# A helical minibinder against a YhcG N-terminal domain

The target was a bacterial YhcG N-terminal domain-containing protein, possibly just one domain of it. Its site spanned several helices and loops, with hydrophobic patches bordered by polar and charged side chains.

Target sequence: MSKLAANTLYSKIADLLHTARQTVVHTVNQTMVYTYYEIGRMIVEDEQQGKERAAYGRQVLKELSKELTANFGKGFSVDNLQNMRQFYLSYSIYETTSRKFVLSWSHYLKLMRIENPDERNFYEIECAANNWSLKEFQPESEEDF

The starting binder, 63 residues long, met the site mainly through two helices: MEIPKFDSYEELDEYFDKGQEDILRYHKENPGDEEAKRKALSDLWMLQFQANDDLYQRLKKEQ

Backbone model:
């Protein structure tokens, strides 16, 4: 079990969370979504290093979930960490400059289910421009959201 | 704070949007304690983490 690798990843995420709590001023949604993106990035980058060491697996996420829950409380289930990981993978393909996340996490959960990146980007822009609610946003892949 | 139980992400988003608006409005109208403002927003932010994960887990179970 890669306990040392999980502890290093935990430390990076814990530092992020402490910093985010100090900088929350006006936009709780945007701070939360940005933090989820960064947690996802740290997970993916750790996987890439673990892949070279041939020891990375879902047990790392289970240990991470346990440590974050113990120190920060609820909100860090294995499923939520997987969603953060997927959020980074889905949205990092657009990153050539700084990106602002203007929608709620709930919108991004729905948008991530769209596999086509051009379609996903189109719906994000339309949601933001038209202030679509989750009910008004009906991508083709949505079924039980 | 206790985690409110929501039936949908729309309810969740409305709750937290309203909470943020209320905090910002109160402190705009009553300036002078920036630490109280930061703490209120930080607490709401952490509660939103918990509520989103809780709702995701509950909806997943219902399928």
């Amino acid at each position: 079990m890669s306990k040392l690798a999980a502890n290093t990843l935990y430390s990076k995420i814990a530092d992020l969370l402490h910093t985010a709590r100090q900088t929350v001023v006006h936009t709780v949604n945007q701070t939360m979504v940005y933090t989820y993106y960064e947690i996802g990035r740290m997970i993916v980058e750790d996987e890439q290093q673990g892949k070279e060491r041939a020891a990375y697996g879902r047990q790392v996420l289970k240990e991470l979930s346990k440590e974050l829950t113990a120190n920060f409380g609820k909100g860090f289930s294995v499923d939520n960490l997987q969603n953060m990981r997927q959020f980074y993978l889905s949205y990092s393909i657009y990153e050539t400059t700084s990106r602002k996340f203007v929608l709620s996490w709930s919108h991004y959960l729905k948008l991530m289910r769209i596999e086509n990146p051009d379609e996903r980007n189109f719906y994000e822009i339309e949601c933001a421009a038209n202030n679509w609610s989750l009910k008004e946003f009906q991508p083709e892949s949505e079924e039980d959201f | 704070m206790e985690i409110p139980k929501f039936d949908s992400y729309e309810e969740l988003d409305e709750y937290f949007d309203k909470g943020q608006e209320d905090i910002l409005r109160y402190h705009k109208e009553n300036p002078g304690d920036e630490e109280a403002k930061r703490k209120a927003l930080s607490d709401l932010w952490m509660l939103q983490f918990q509520a989103n994960d809780d709702l995701y887990q509950r909806l997943k179970k219902e399928q």

All structures and outcomes here were computed, and none was confirmed by experiment. Each mutant was built from the current lead, initially the starting binder, and compared with it. Mutations always refer to the binder.

## The middle of the second helix

Lysine 37 to glutamate with asparagine 52 to leucine came out level in the prediction. Lys37 had only grazed the target's Val25, and Glu37 found no lasting partner. Leu52 lay against the target's Met32 and Trp105 just as asparagine had, so the greasier side chain reached nothing new. Neither mutation was kept.

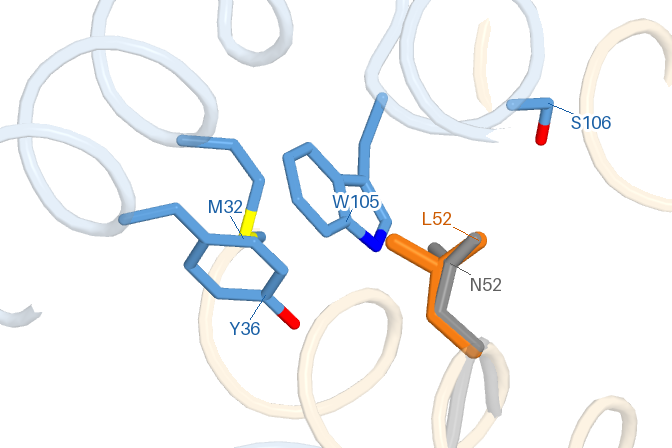
Asparagine 52 to leucine near target Met32 and Trp105, with the old side chain gray, the new one orange and target residues blue. Throughout, dashed lines are the polar contacts of just the one model drawn; the text goes by what most predictions agree on, which may be fewer bonds.

Leucine 41 to tyrosine with phenylalanine 49 to methionine came out far ahead in the prediction and became the current lead. Tyr41 touched the target's Val24 and Val28, where leucine had touched Val24 and Val25. Met49 kept the phenylalanine's contacts with target Met32, Tyr36 and Phe76, though not Thr35. Binder Trp45 now reached target Leu17, and binder Asn52 hydrogen-bonded to target Ser106. A flexible methionine may have let the helix settle better, but the credit belonged to the pair.

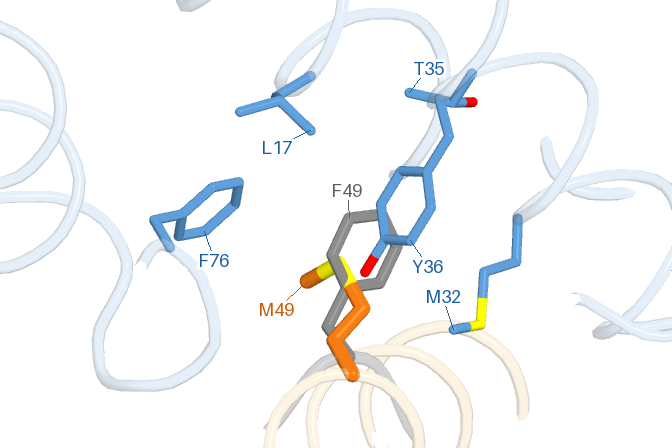
Phenylalanine 49 to methionine among target Leu17, Met32, Thr35, Tyr36 and Phe76.

## Polar contacts along both helices

The mutant combining leucine 12 to serine and aspartate 13 to leucine fell far behind, with no reliable binding mode predicted. Leu12 had merely brushed the target's Ser106, whereas Asp13 had hydrogen-bonded to both Ser104 and Ser106. A leucine side chain cannot accept those bonds, which made position 13 the likelier cause.

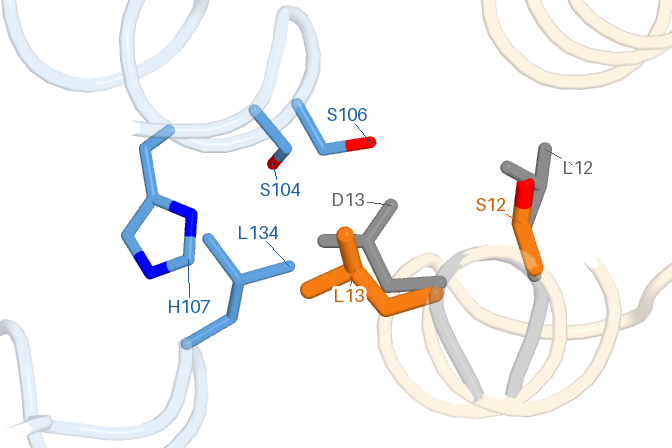
Aspartate 13 to leucine and leucine 12 to serine, laid onto the earlier pose beside target Ser104 and Ser106.

Tyrosine 41 to phenylalanine with serine 42 to glutamate left the prediction about even, and the lead stood. Glu42 replaced the serine's hydrogen bond to the target's Arg21 with a salt bridge, while Phe41 kept target Val24 but lost Val28. Gain and loss may have cancelled, or neither mattered much.

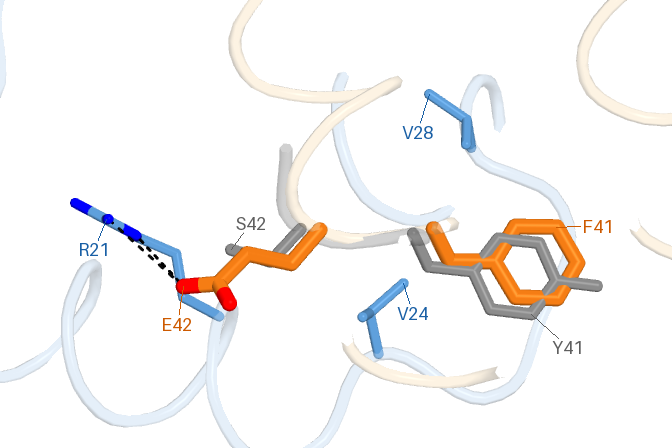
Tyrosine 41 to phenylalanine and serine 42 to glutamate, with target Arg21, Val24 and Val28.

Aspartate 53 to leucine with lysine 60 to arginine came out far behind, and the prediction could not place the binder with confidence. Asp53 had sat against the target's Gly75 and Asn80, hydrogen-bonding to the backbone and side chain of Ser77. Arginine could in principle preserve the salt bridge from Lys60 to target Asp79, so suspicion fell on the lost carboxylate.

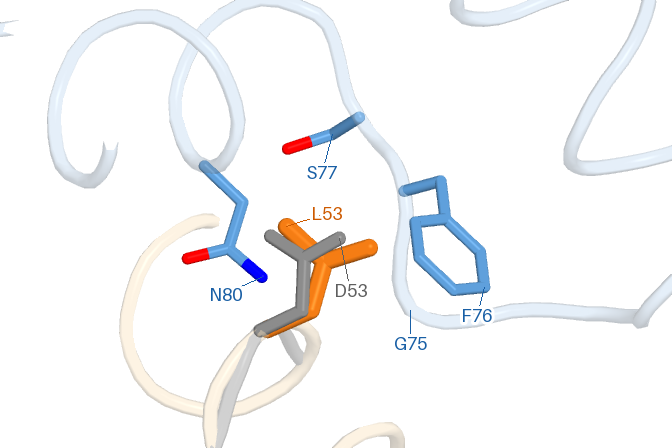
Aspartate 53 to leucine, laid onto the earlier pose near target Gly75, Phe76, Ser77 and Asn80.

## Around the target's Val28 and Met32

Leucine 24 to aspartate with tryptophan 45 to leucine came out ahead in the prediction and became the current lead, retaining Tyr41 and Met49. Position 24, previously without a steady partner, now hydrogen-bonded to the target's His26. Leu45 gave up target Leu17 and Thr35 but still nestled among Ala20, Arg21, Val28, Thr31 and Met32. Binder Tyr41 gained a hydrogen bond to the backbone of target Val25, and binder Met46 reached target Phe72, as though the smaller side chain had let its neighbors approach.

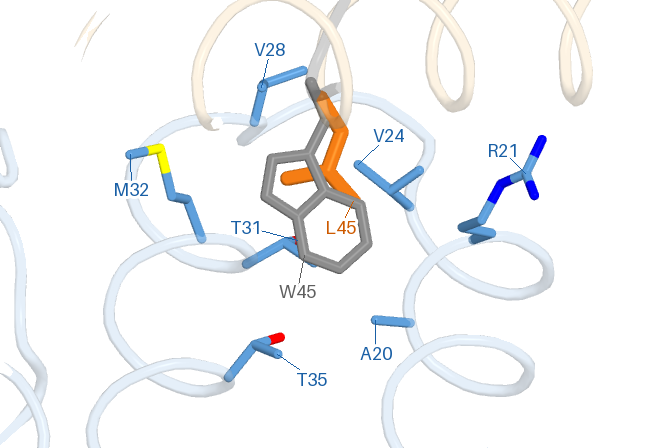
Tryptophan 45 to leucine among target Ala20, Arg21, Val28, Thr31 and Met32.

With glutamate 10 to glutamine and glutamine 48 to tryptophan, the design came out behind in the prediction. Gln10 lost the glutamate's hold on the target's Leu134 and Lys135. Trp48 spread across target Val28, Met32, Val33, Tyr36 and Trp105, but surrendered the hydrogen bond to Asn29. Bonds from binder Asp13 to target Ser106 and from binder Gln20 to the target's His26 backbone also vanished. The added hydrophobic contact apparently did not repay the polar losses.

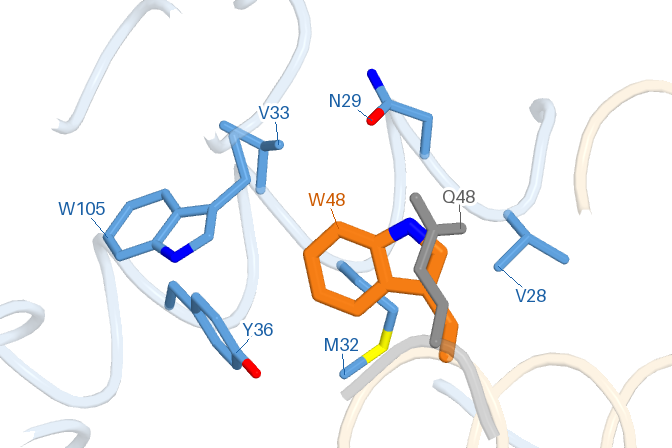
Glutamine 48 to tryptophan near target Val28, Asn29, Met32, Tyr36 and Trp105.

## The target's loops and their neighbors

Aspartate 53 to threonine with glutamine 57 to tyrosine landed far behind, without a trustworthy predicted complex. Asp53 had bonded to the target's Phe76 backbone and to Ser77, and Gln57 to Ser77 and Asp79. A short, neutral threonine and a bulky tyrosine probably could not rebuild that network.

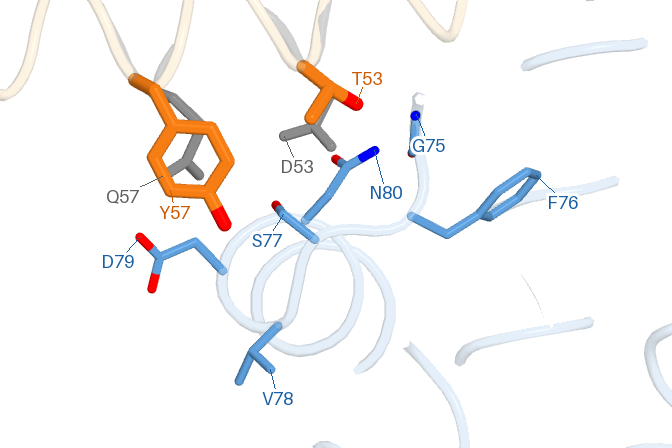
Aspartate 53 to threonine and glutamine 57 to tyrosine, laid onto the earlier pose by target Phe76, Ser77 and Asp79.

Glutamine 20 to arginine with serine 42 to asparagine finished behind in the prediction. Gln20 had hydrogen-bonded to the backbone of the target's His26 and Val28, whereas Arg20 only leaned on Val28. Asn42 still touched target Arg21 but no longer bonded to it, and binder Tyr41 lost its backbone bond. Both positions stayed polar, suggesting that length and geometry mattered too.

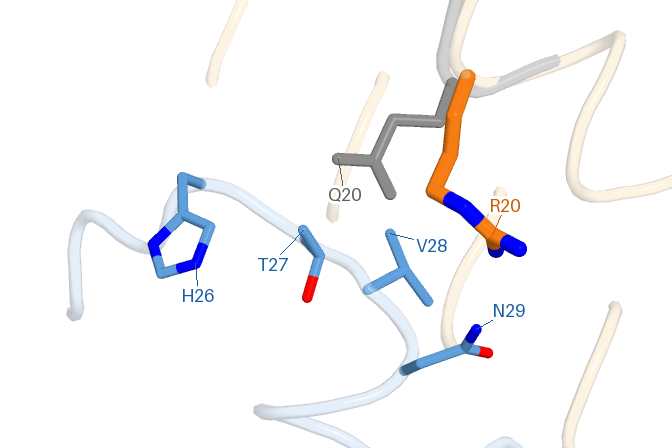
Glutamine 20 to arginine beside target His26, Thr27, Val28 and Asn29.

Glutamine 50 to lysine with aspartate 54 to glutamate made no real difference to the prediction and was dropped. Lys50 rested against the target's Lys74 as glutamine had. Asp54 had lacked a steady partner, and the longer Glu54 only skimmed that lysine. This edge seemed tolerant of changes in charge.

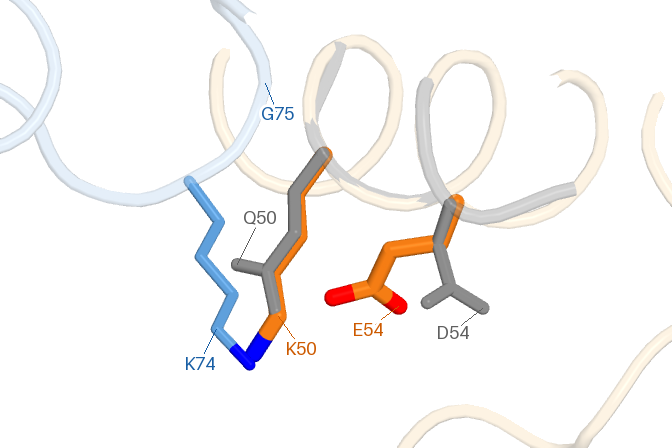
Glutamine 50 to lysine and aspartate 54 to glutamate beside target Lys74 and Gly75.

Glutamate 10 to glutamine with aspartate 53 to arginine came out far behind, leaving no dependable predicted arrangement. Gln10 had appeared earlier in a mutant that still docked, which pointed toward Arg53. Long and positive, arginine could hardly accept the hydrogen bonds that aspartate had taken from the target's Phe76 and Ser77.

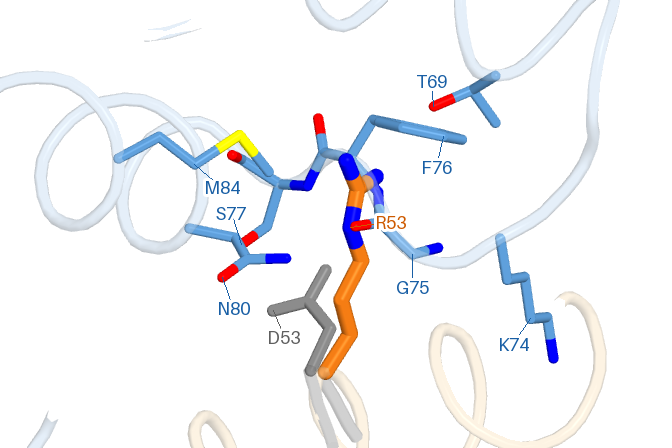
Aspartate 53 to arginine, laid onto the earlier pose near target Gly75, Phe76, Ser77 and Asn80.

## The start of the first helix and the end of the second

Tyrosine 9 to phenylalanine with aspartate 13 to leucine trailed far behind, and the predicted docking became uncertain. Phenylalanine kept the ring that had lain against the target's Ser106, Leu109 and Leu134. Leu13 again removed the carboxylate serving target Ser104 and Ser106, strengthening the case for Asp13 without isolating it.

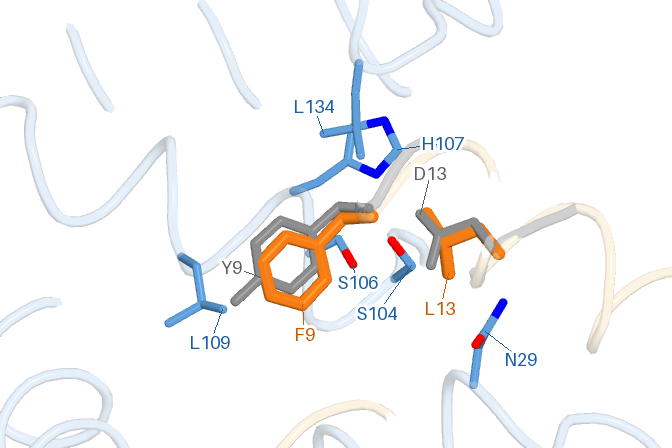
Tyrosine 9 to phenylalanine and aspartate 13 to leucine, laid onto the earlier pose by target Ser104, Ser106, Leu109 and Leu134.

Pairing glutamate 10 to tryptophan with aspartate 53 to phenylalanine put the design far behind, with no convincing placement predicted. Glu10 had bonded to the backbone of the target's Lys135. The phenyl ring at 53 offered no hydrogen bonds to the target's Ser77 loop and may also have crowded it.

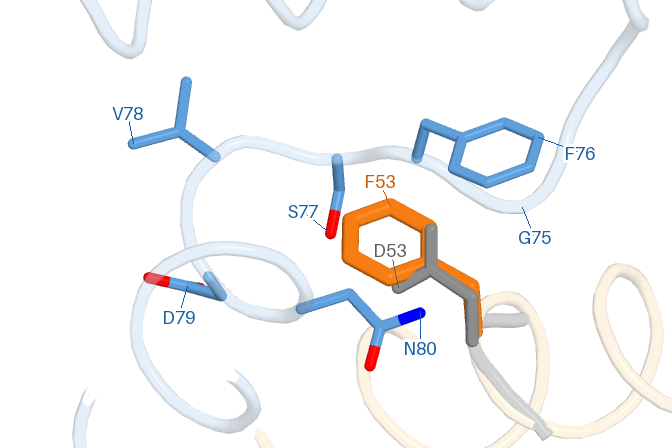
Aspartate 53 to phenylalanine, laid onto the earlier pose near target Phe76, Ser77 and Asn80.

Tyrosine 9 to tryptophan with aspartate 53 to glutamine came out far behind in the prediction, which yielded no credible complex. Trp9 may have been too large for the tyrosine's seat by target Leu109 and Leu134. Gln53 could still form hydrogen bonds but was longer and uncharged. Taken with the other replacements, this suggested that the target's Ser77 loop wanted a short carboxylate.

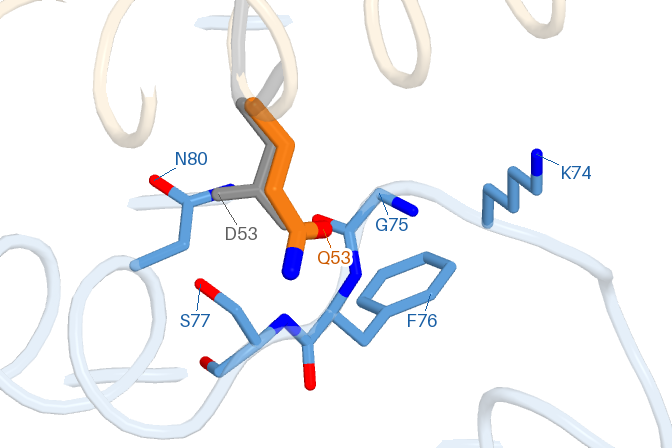
Aspartate 53 to glutamine, laid onto the earlier pose beside target Gly75, Phe76, Ser77 and Asn80.

For serine 42 to aspartate with tyrosine 56 to arginine, the prediction was far behind the lead, with the binder's position unresolved. Ser42 had bonded to the target's Arg21, and Tyr56 had lain against its Asp79. Both new charges looked complementary, and glutamate had been tolerated at 42, so the contacts did not explain this result.

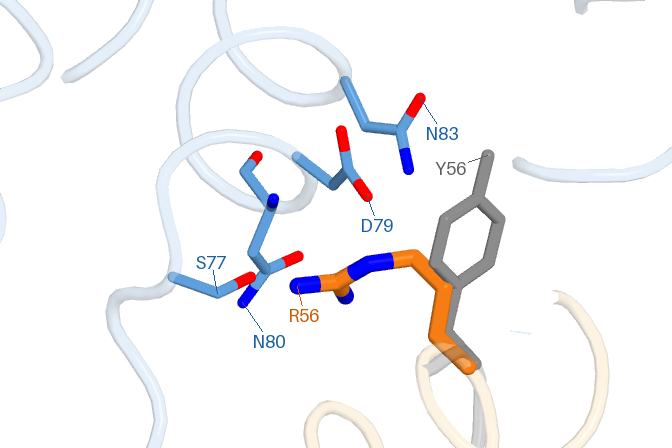
Tyrosine 56 to arginine, laid onto the earlier pose near target Ser77, Asp79, Asn80 and Asn83.

## The hydrophobic patch and the rim

Leucine 44 to isoleucine with leucine 45 to glutamine came out behind in the prediction. Position 44 only brushed the target's Val28 either way. Gln45 kept target Val28 and Met32 but lost Ala20, Arg21 and Thr31, while binder Met49 slipped from target Leu17 and Thr35. A polar amide probably suited this largely nonpolar patch poorly.

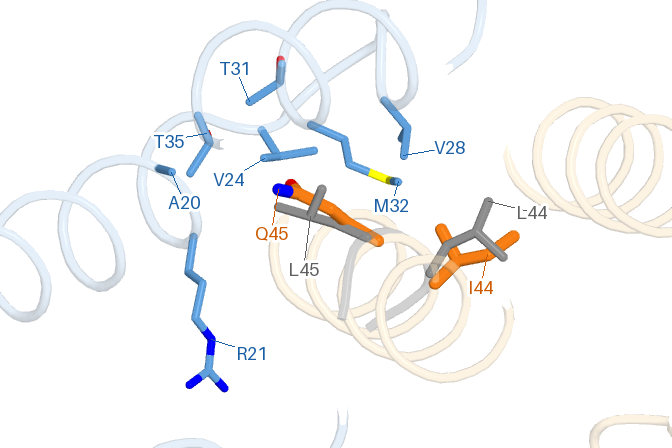
Leucine 45 to glutamine and leucine 44 to isoleucine, with target Ala20, Arg21, Val28, Thr31 and Met32.

Glutamate 10 to tyrosine with aspartate 24 to isoleucine came out even in the prediction, so the lead was unchanged. Tyr10 lay against the target's Ser133 and Lys135 without the glutamate's backbone bond, and Ile24 lost the bond to target His26. Neither bond appeared essential, hinting that Leu45 had contributed more than Asp24 to their joint gain.

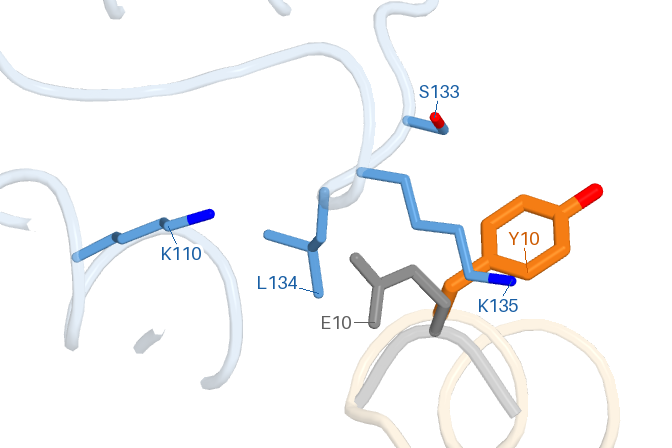
Glutamate 10 to tyrosine near target Ser133, Leu134 and Lys135.

## The overall design and its interface

The best design carried leucine 24 to aspartate, leucine 41 to tyrosine, tryptophan 45 to leucine and phenylalanine 49 to methionine. It came out far ahead of the start in the prediction, with a confidently modelled interface.

Final sequence: MEIPKFDSYEELDEYFDKGQEDIDRYHKENPGDEEAKRKAYSDLLMLQMQANDDLYQRLKKEQ

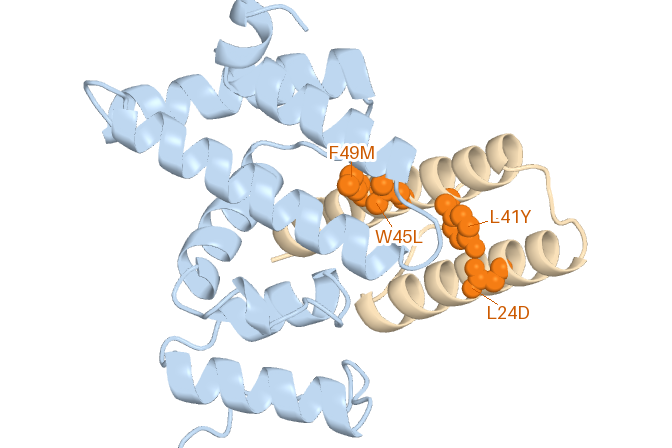
The whole final complex, with the target pale blue, the binder pale orange and side chains that differ from the start as orange spheres.

The predictions favored a hydrophobic center of moderate bulk, with binder Leu45 and Met49 over the target surface around Met32 and an aromatic at 41 beside target Val24. Around it they favored precise polar contacts, above all binder Asp53 at the target's Ser77 loop and Asp13 at target Ser104 and Ser106. Binder Gln20 against the target backbone and Gln48 at target Asn29 also looked worth keeping, while positions 10, 24, 37, 50, 52 and 54 tolerated some change.

Because mutations came in pairs, these assignments remained inferences. The predictions argued against replacing Asp13 or Asp53, making position 45 polar, trading the hydrogen bonds at 20 or 48 for bulk, and assuming that an opposite charge alone would improve the fit.